User: What is the target, and where does the binder sit on it?
Target sequence: MSPTIFRERGYRFFFFSREESRSHVHVYCGSGEAKFWLEPEIELAKNYHLSRTQLKEIEGIIEAHYHELKSAWQRHFGS
Starting nanobody (VHH): QVQLQESGGGLVQPGGSLRLSCIASGRISDIFVIGWFRQVPGKERTFVSGISVRYDYIYYVNSVKGRFTISRDRAKNTVYLQMNSLKPEDTAVYYCAATLRRRLKTYWGQGTQVTVSS

Predicted complex (target, then binder):
């Protein structure tokens, strides 16, 4: 039930449950997973087994996709 | 606080090329992403390509991948969009956009018209 927004460099980016109003994105790969806030700044929220190098790579992907991620959040959860 | 100035638009035949430039000035040190959007009259602006300022990570929408190349000259605070193999459906006003890390505020240029027609 957590549809993929996009995949990039072996990472799957998706929205999970809307239990929080604060925009965020979940990231999964074979070695682990993470959650990033998209507001008020792009910020790591939780990390499970991803390396510092992977987290920097993920942050760059999120930054480049920022406008599409925010638009996708709005479409998925509304208002 | 941030001013963006696009240039390089024009009229070109299908298959042709154009290079857009976007010069950023003002308080630009907090920008984390710079990108290009385009807008056809009566429709919303749509994302084309973006570049992460800190990491230089680049993203293109599928419809332009392989034909458009985003790049930047850090010394000139300029971002380019090289548009090759242009198609009539690429006709739009192209806008440069820059988003600040703090407050996530997006600044826009005035736009530059790109017209692809025979």

Reply: The target is a bacterial DUF4160 domain-containing protein. The site spans its helical stretch from K56 to E68, rich in glutamate, and loop residues R9 and L38 to I42. Numbering runs sequentially along each chain, without an antibody scheme. All structures and binding outcomes here are computed predictions, not measurements.

User: The starting design is the reference. Its Y57, in CDR2, hydrogen-bonds to target E8 and lies against R9, G60, I61 and A64. After Y57->N, does predicted binding go down?

Reply: Yes, sharply. Asparagine reaches only target G60, probably leaving the nonpolar patch around I61 and A64 uncovered.

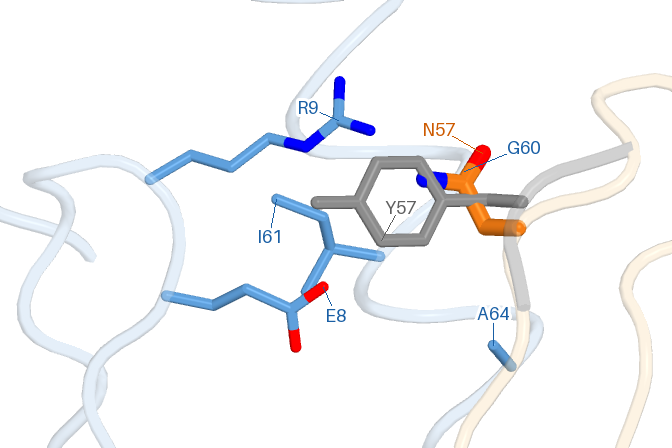
Y57->N beside target E8, R9, G60, I61 and A64, with the old side chain gray, the new one orange and the target's residues blue. Dashes in these pictures mark polar contacts in a single prediction; only those that persist from model to model count as bonds in the text.

User: Binder R103, in CDR3, grazes target P40. Does R103->Q weaken or strengthen predicted binding?

Reply: Neither; it holds steady. Glutamine makes no lasting contact, suggesting that the arginine side chain adds little.

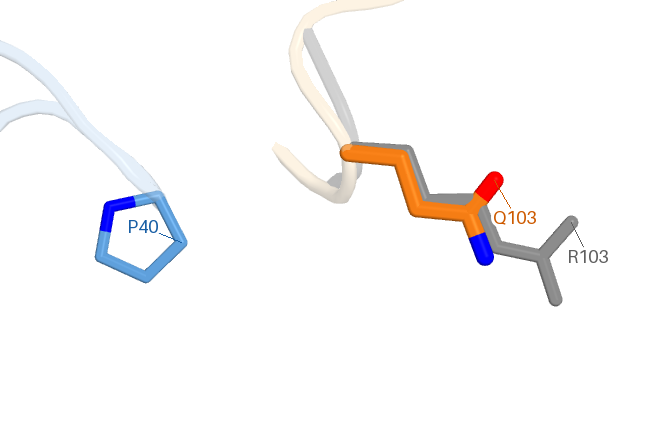
R103->Q beside target P40.

User: Binder S52, in CDR2, rests on target G60 and hydrogen-bonds to E63. Should S52->P be considered a gain-of-binding variant?

Reply: No, it loses heavily in predicted binding, and cannot be placed reliably on the target. Proline lacks the hydroxyl and may also distort the loop.

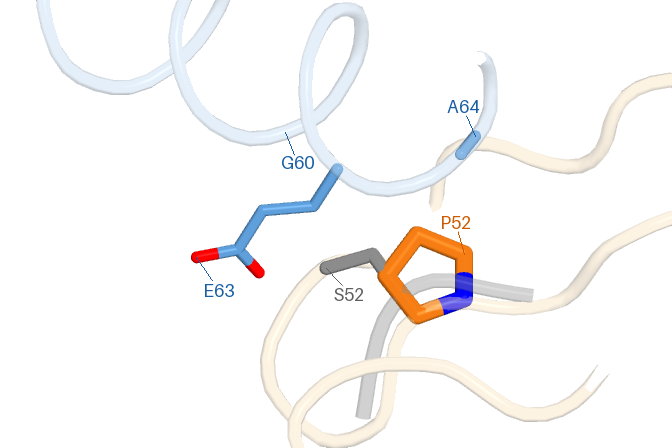
S52->P near target G60, E63 and A64.

User: Binder I58, in CDR2, only brushes target A64. Does I58->L weaken predicted binding?

Reply: Yes, it does. Leucine brushes A64 too, so the contacts don't explain the loss.

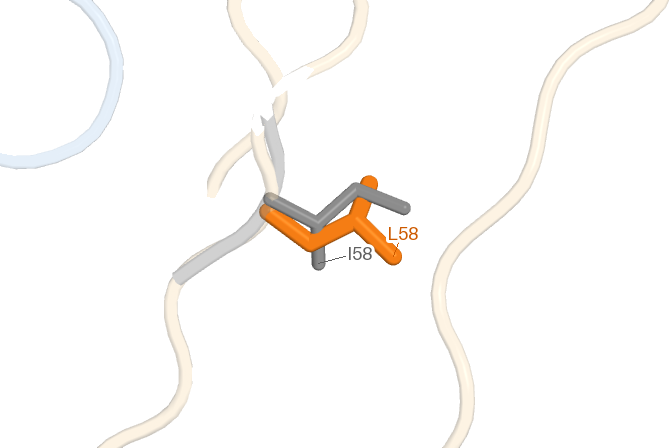
I58->L, with no target residue close enough to draw.

User: Binder Y59, in CDR2, lies against target A64, H65 and E68, hydrogen-bonding to the last. After Y59->F, does modelled binding drop?

Reply: No, it stays level. Phenylalanine touches the same residues without the hydrogen bond, which therefore seems dispensable. The reference keeps tyrosine.

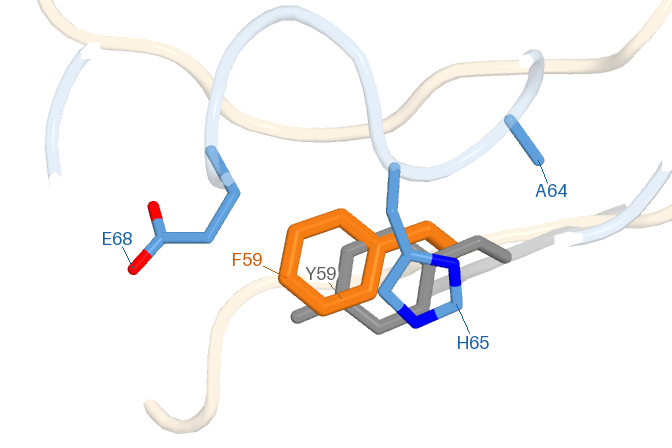
Y59->F beside target A64, H65 and E68.

User: Binder R101, in CDR3, forms salt bridges with target E59 and E63. Does R101->G weaken or strengthen binding?

Reply: It greatly weakens predicted binding, and no dependable binding mode emerges. The likely cost is the positive charge that complements those glutamates.

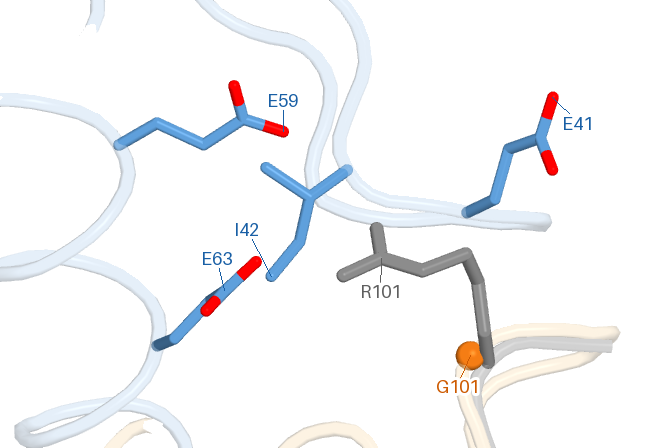
R101->G near target E41, I42, E59 and E63.

User: Returning to binder Y57, which spans target E8, R9, G60, I61 and A64, is Y57->K a gain-of-binding variant?

Reply: No, the predicted loss is large and the placement uncertain. A long, charged lysine may be a poor cover for the nonpolar patch on the helix.

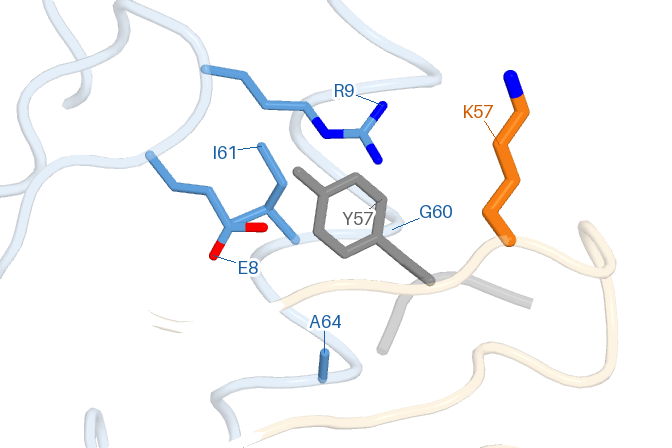
Y57->K near target E8, R9, G60, I61 and A64.

User: Binder V33, in CDR1, sits against target E63. Does V33->L weaken binding?

Reply: No, it is predicted to strengthen it, and this variant becomes the reference. Leucine lightly touches target E63, A64, Y66 and H67. Its longer side chain may fill space over the helix, though such faint contacts leave the reason uncertain.

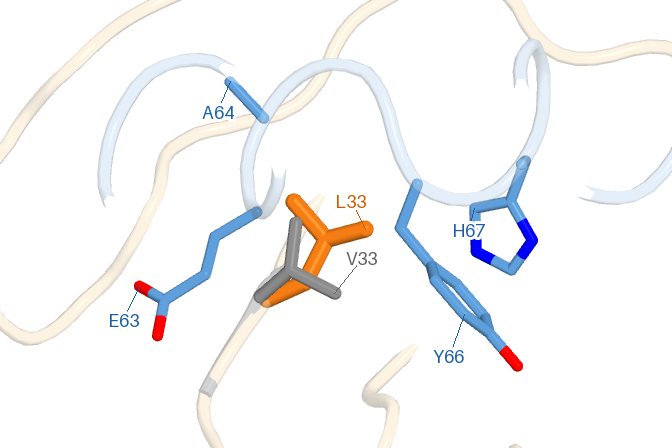
V33->L beside target E63, A64, Y66 and H67.

User: In this reference, binder Y57 contacts target R9, E57, G60 and I61. After Y57->T, does predicted binding fall?

Reply: No, it rises instead, and the reference now carries V33->L+Y57->T. Threonine sits on target G60, I61 and A64. Its compact branch, bearing a methyl group, may cover that patch in a way asparagine and lysine cannot, although those were tried before V33->L.

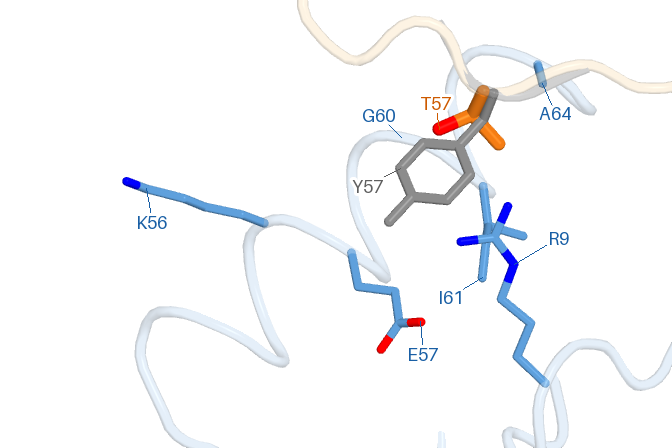
Y57->T near target R9, K56, E57, G60, I61 and A64.

User: Binder R103 still just skims target P40. Does R103->L weaken or strengthen binding?

Reply: Neither; the prediction is steady. Leucine also only skims P40, so a hydrophobic side chain apparently finds little to bury. Arginine stays.

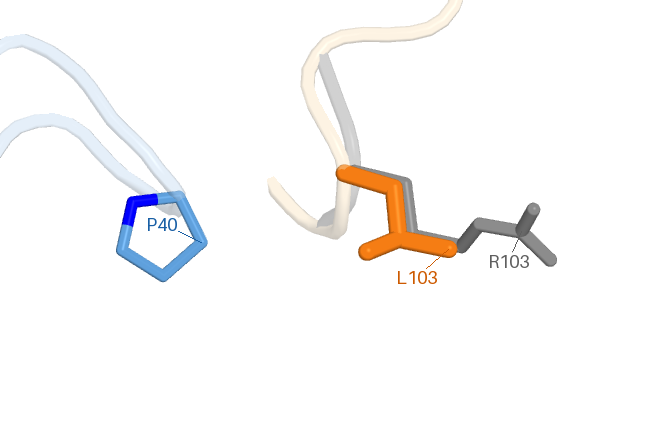
R103->L beside target P40.

User: Binder S52 retains its hydrogen bond to target E63. Should S52->E count as a gain-of-binding variant?

Reply: No, predicted binding falls steeply, with no trustworthy placement. Glutamate probably crowds the spot and repels target E63. Like proline, it cannot supply serine's hydrogen bond.

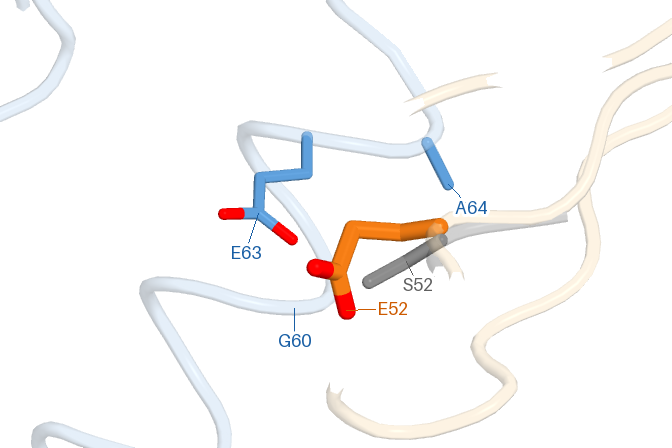
S52->E, laid onto the earlier design's pose, near target G60, E63 and A64.

User: Binder I58 still has only slight contact with target A64. Does I58->F weaken predicted binding?

Reply: Yes, severely, and the complex becomes uncertain. Since leucine also loses ground, isoleucine may support the shape of CDR2, an effect that target contacts would not reveal.

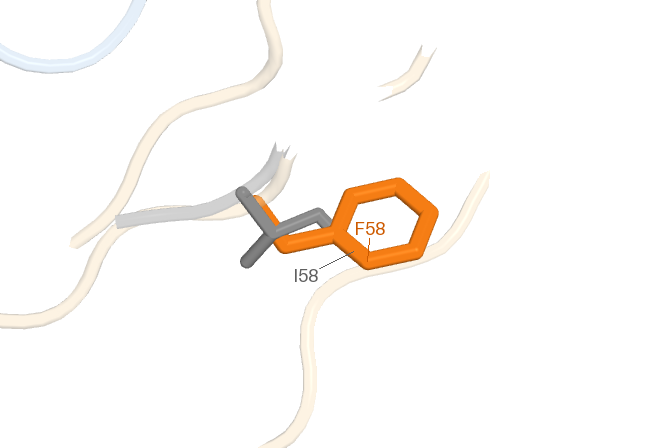
I58->F, laid onto the earlier design's pose, with no target residue close enough to draw.

User: Binder R101 now makes a salt bridge with target E63. After R101->Y, does modelled binding go down?

Reply: Yes, a long way. Tyrosine only grazes target E41 and E63. Binder L104 gains contact with target E41, while binder Y59 loses its hydrogen bond to E68. Taken with glycine, this suggests that bulk cannot substitute for positive charge.

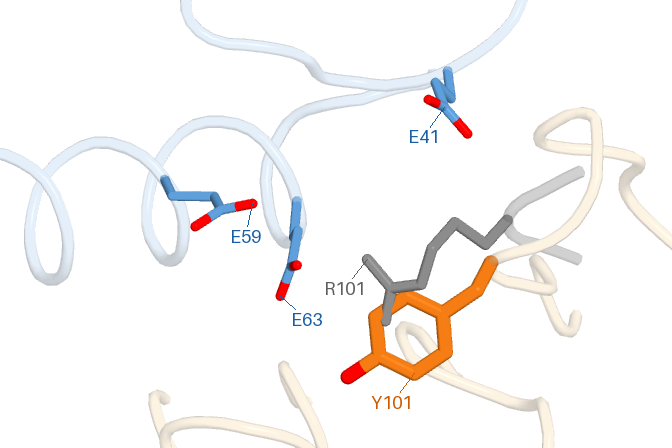
R101->Y near target E41, E59 and E63.

User: Does R103->N, at the binder position that brushes target P40, weaken or strengthen binding?

Reply: Neither, in the prediction. Asparagine has no stable contact, again suggesting that this side chain matters little. The reference is unchanged.

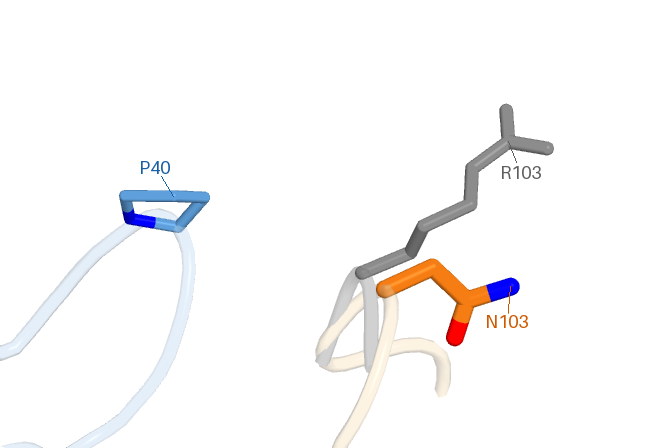
R103->N beside target P40.

User: Binder L104, in CDR3, rests against target E39, P40 and Y66. Is L104->I a gain-of-binding variant?

Reply: No, predicted binding is neutral, so leucine stays. Isoleucine contacts target P40, E41 and Y66, while binder T99 loses contact with Y66. Either hydrophobic shape seems to fit between loop and helix.

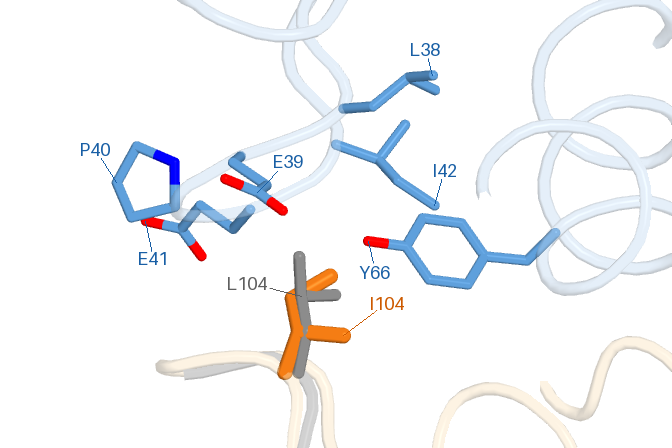
L104->I near target L38, E39, P40, E41, I42 and Y66.

User: Binder T99, in CDR3, lies against target Y66 and hydrogen-bonds to H67. Does T99->N weaken predicted binding?

Reply: Yes, greatly, leaving no reliable placement. Asparagine can form hydrogen bonds, but probably cannot reproduce the close fit of threonine's hydroxyl and methyl.

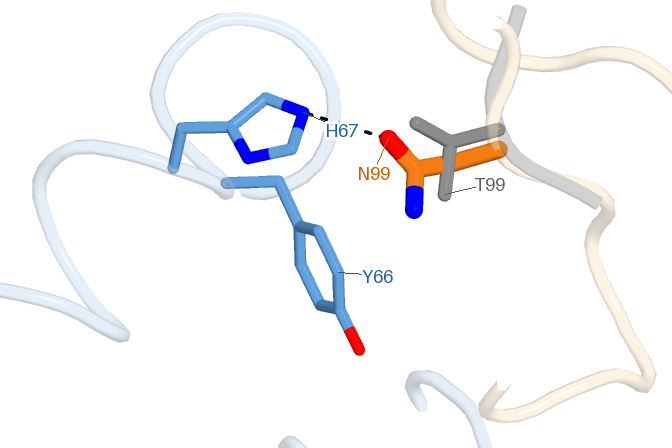
T99->N near target Y66 and H67.

User: Binder F32, in CDR1, nestles against target I42, E63 and Y66. After F32->M, does predicted binding decline?

Reply: No, it goes up, and the replacement joins the reference. Methionine touches the same residues, and its flexibility may let the neighboring CDR3 settle. There, R101 regains a salt bridge with target E59, R103 forms a backbone-to-backbone hydrogen bond with target P40, and L104 trades target E39 for E41. Binder Y59 loses its packing against target E68.

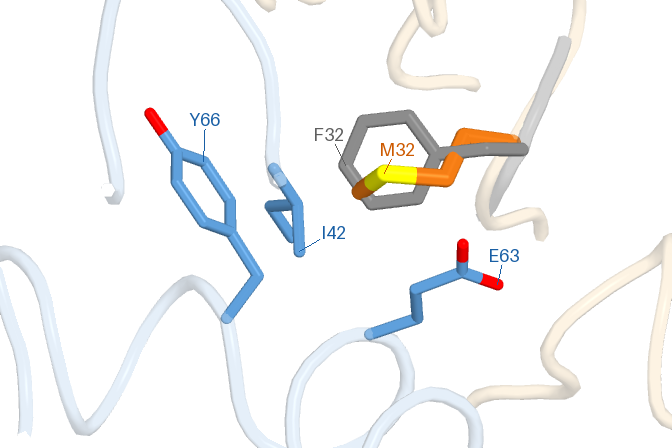
F32->M beside target I42, E63 and Y66.

User: Binder Y59 now rests on target A64 and H65 and hydrogen-bonds to E68. Does Y59->S weaken or strengthen binding?

Reply: Neither; predicted binding holds, and tyrosine stays. Serine still touches target A64 and H65 and hydrogen-bonds to the A64 backbone, which may offset losing the ring.

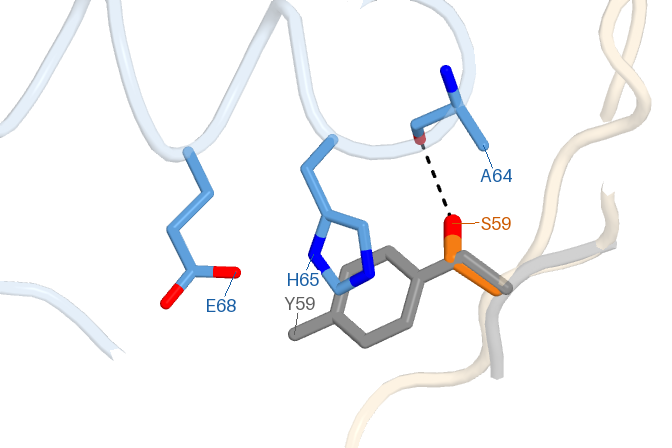
Y59->S near target A64, H65 and E68.

User: Binder D56, in CDR2, has no persistent target contact. Should D56->G be considered a gain-of-binding variant?

Reply: No, it is neutral in the prediction and is not kept. Glycine makes no lasting contact either. Contact with target I42 passes from binder M32 to L104, apparently without net effect.

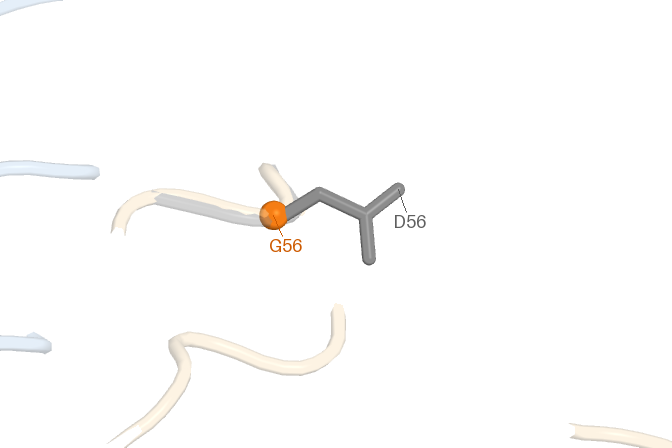
D56->G, with no target residue close enough to draw.

User: Which design is best overall?

Reply: The one carrying F32->M+V33->L+Y57->T. Its predicted binding is far better than the start's, and its modelled interface is confident.
Final sequence: QVQLQESGGGLVQPGGSLRLSCIASGRISDIMLIGWFRQVPGKERTFVSGISVRYDTIYYVNSVKGRFTISRDRAKNTVYLQMNSLKPEDTAVYYCAATLRRRLKTYWGQGTQVTVSS

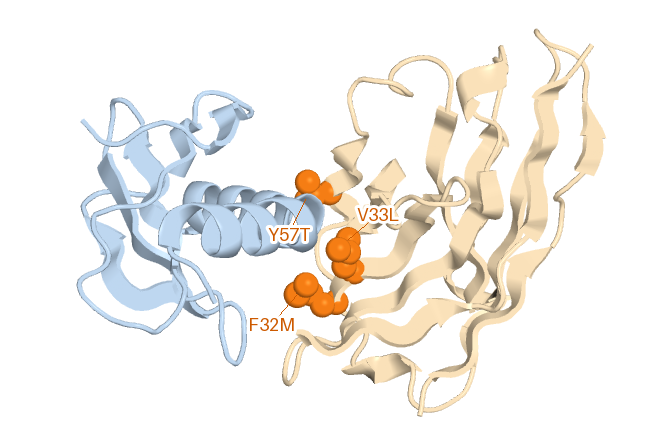
The final complex, with the target pale blue, the binder pale orange and side chains that differ from the start as orange spheres.

User: What does this target want from a binder?

Reply: The predictions favor positive charge and small, well-fitted polar groups against its helix. Binder R101 pairs with target E59 and E63, S52 hydrogen-bonds to E63, and T99 meets Y66 and H67. Every replacement tried at these positions is strongly disfavored. Binder R54 also pairs with target E59, Y55 lies along the helix, and framework F37 and F47 meet H67, but these are untested.

Around that core, the predictions favor modest, largely nonpolar side chains: binder M32 against target I42, E63 and Y66, leucine at binder 33, threonine at binder 57 over target G60, I61 and A64, and leucine or isoleucine at binder 104 beside target P40 and Y66. Binder positions 56, 59 and 103 tolerate the replacements tried.

On the binder, they argue against proline or glutamate at 52, asparagine or lysine at 57, asparagine at 99, removing the charge at 101, and replacing I58, however little it touches the target.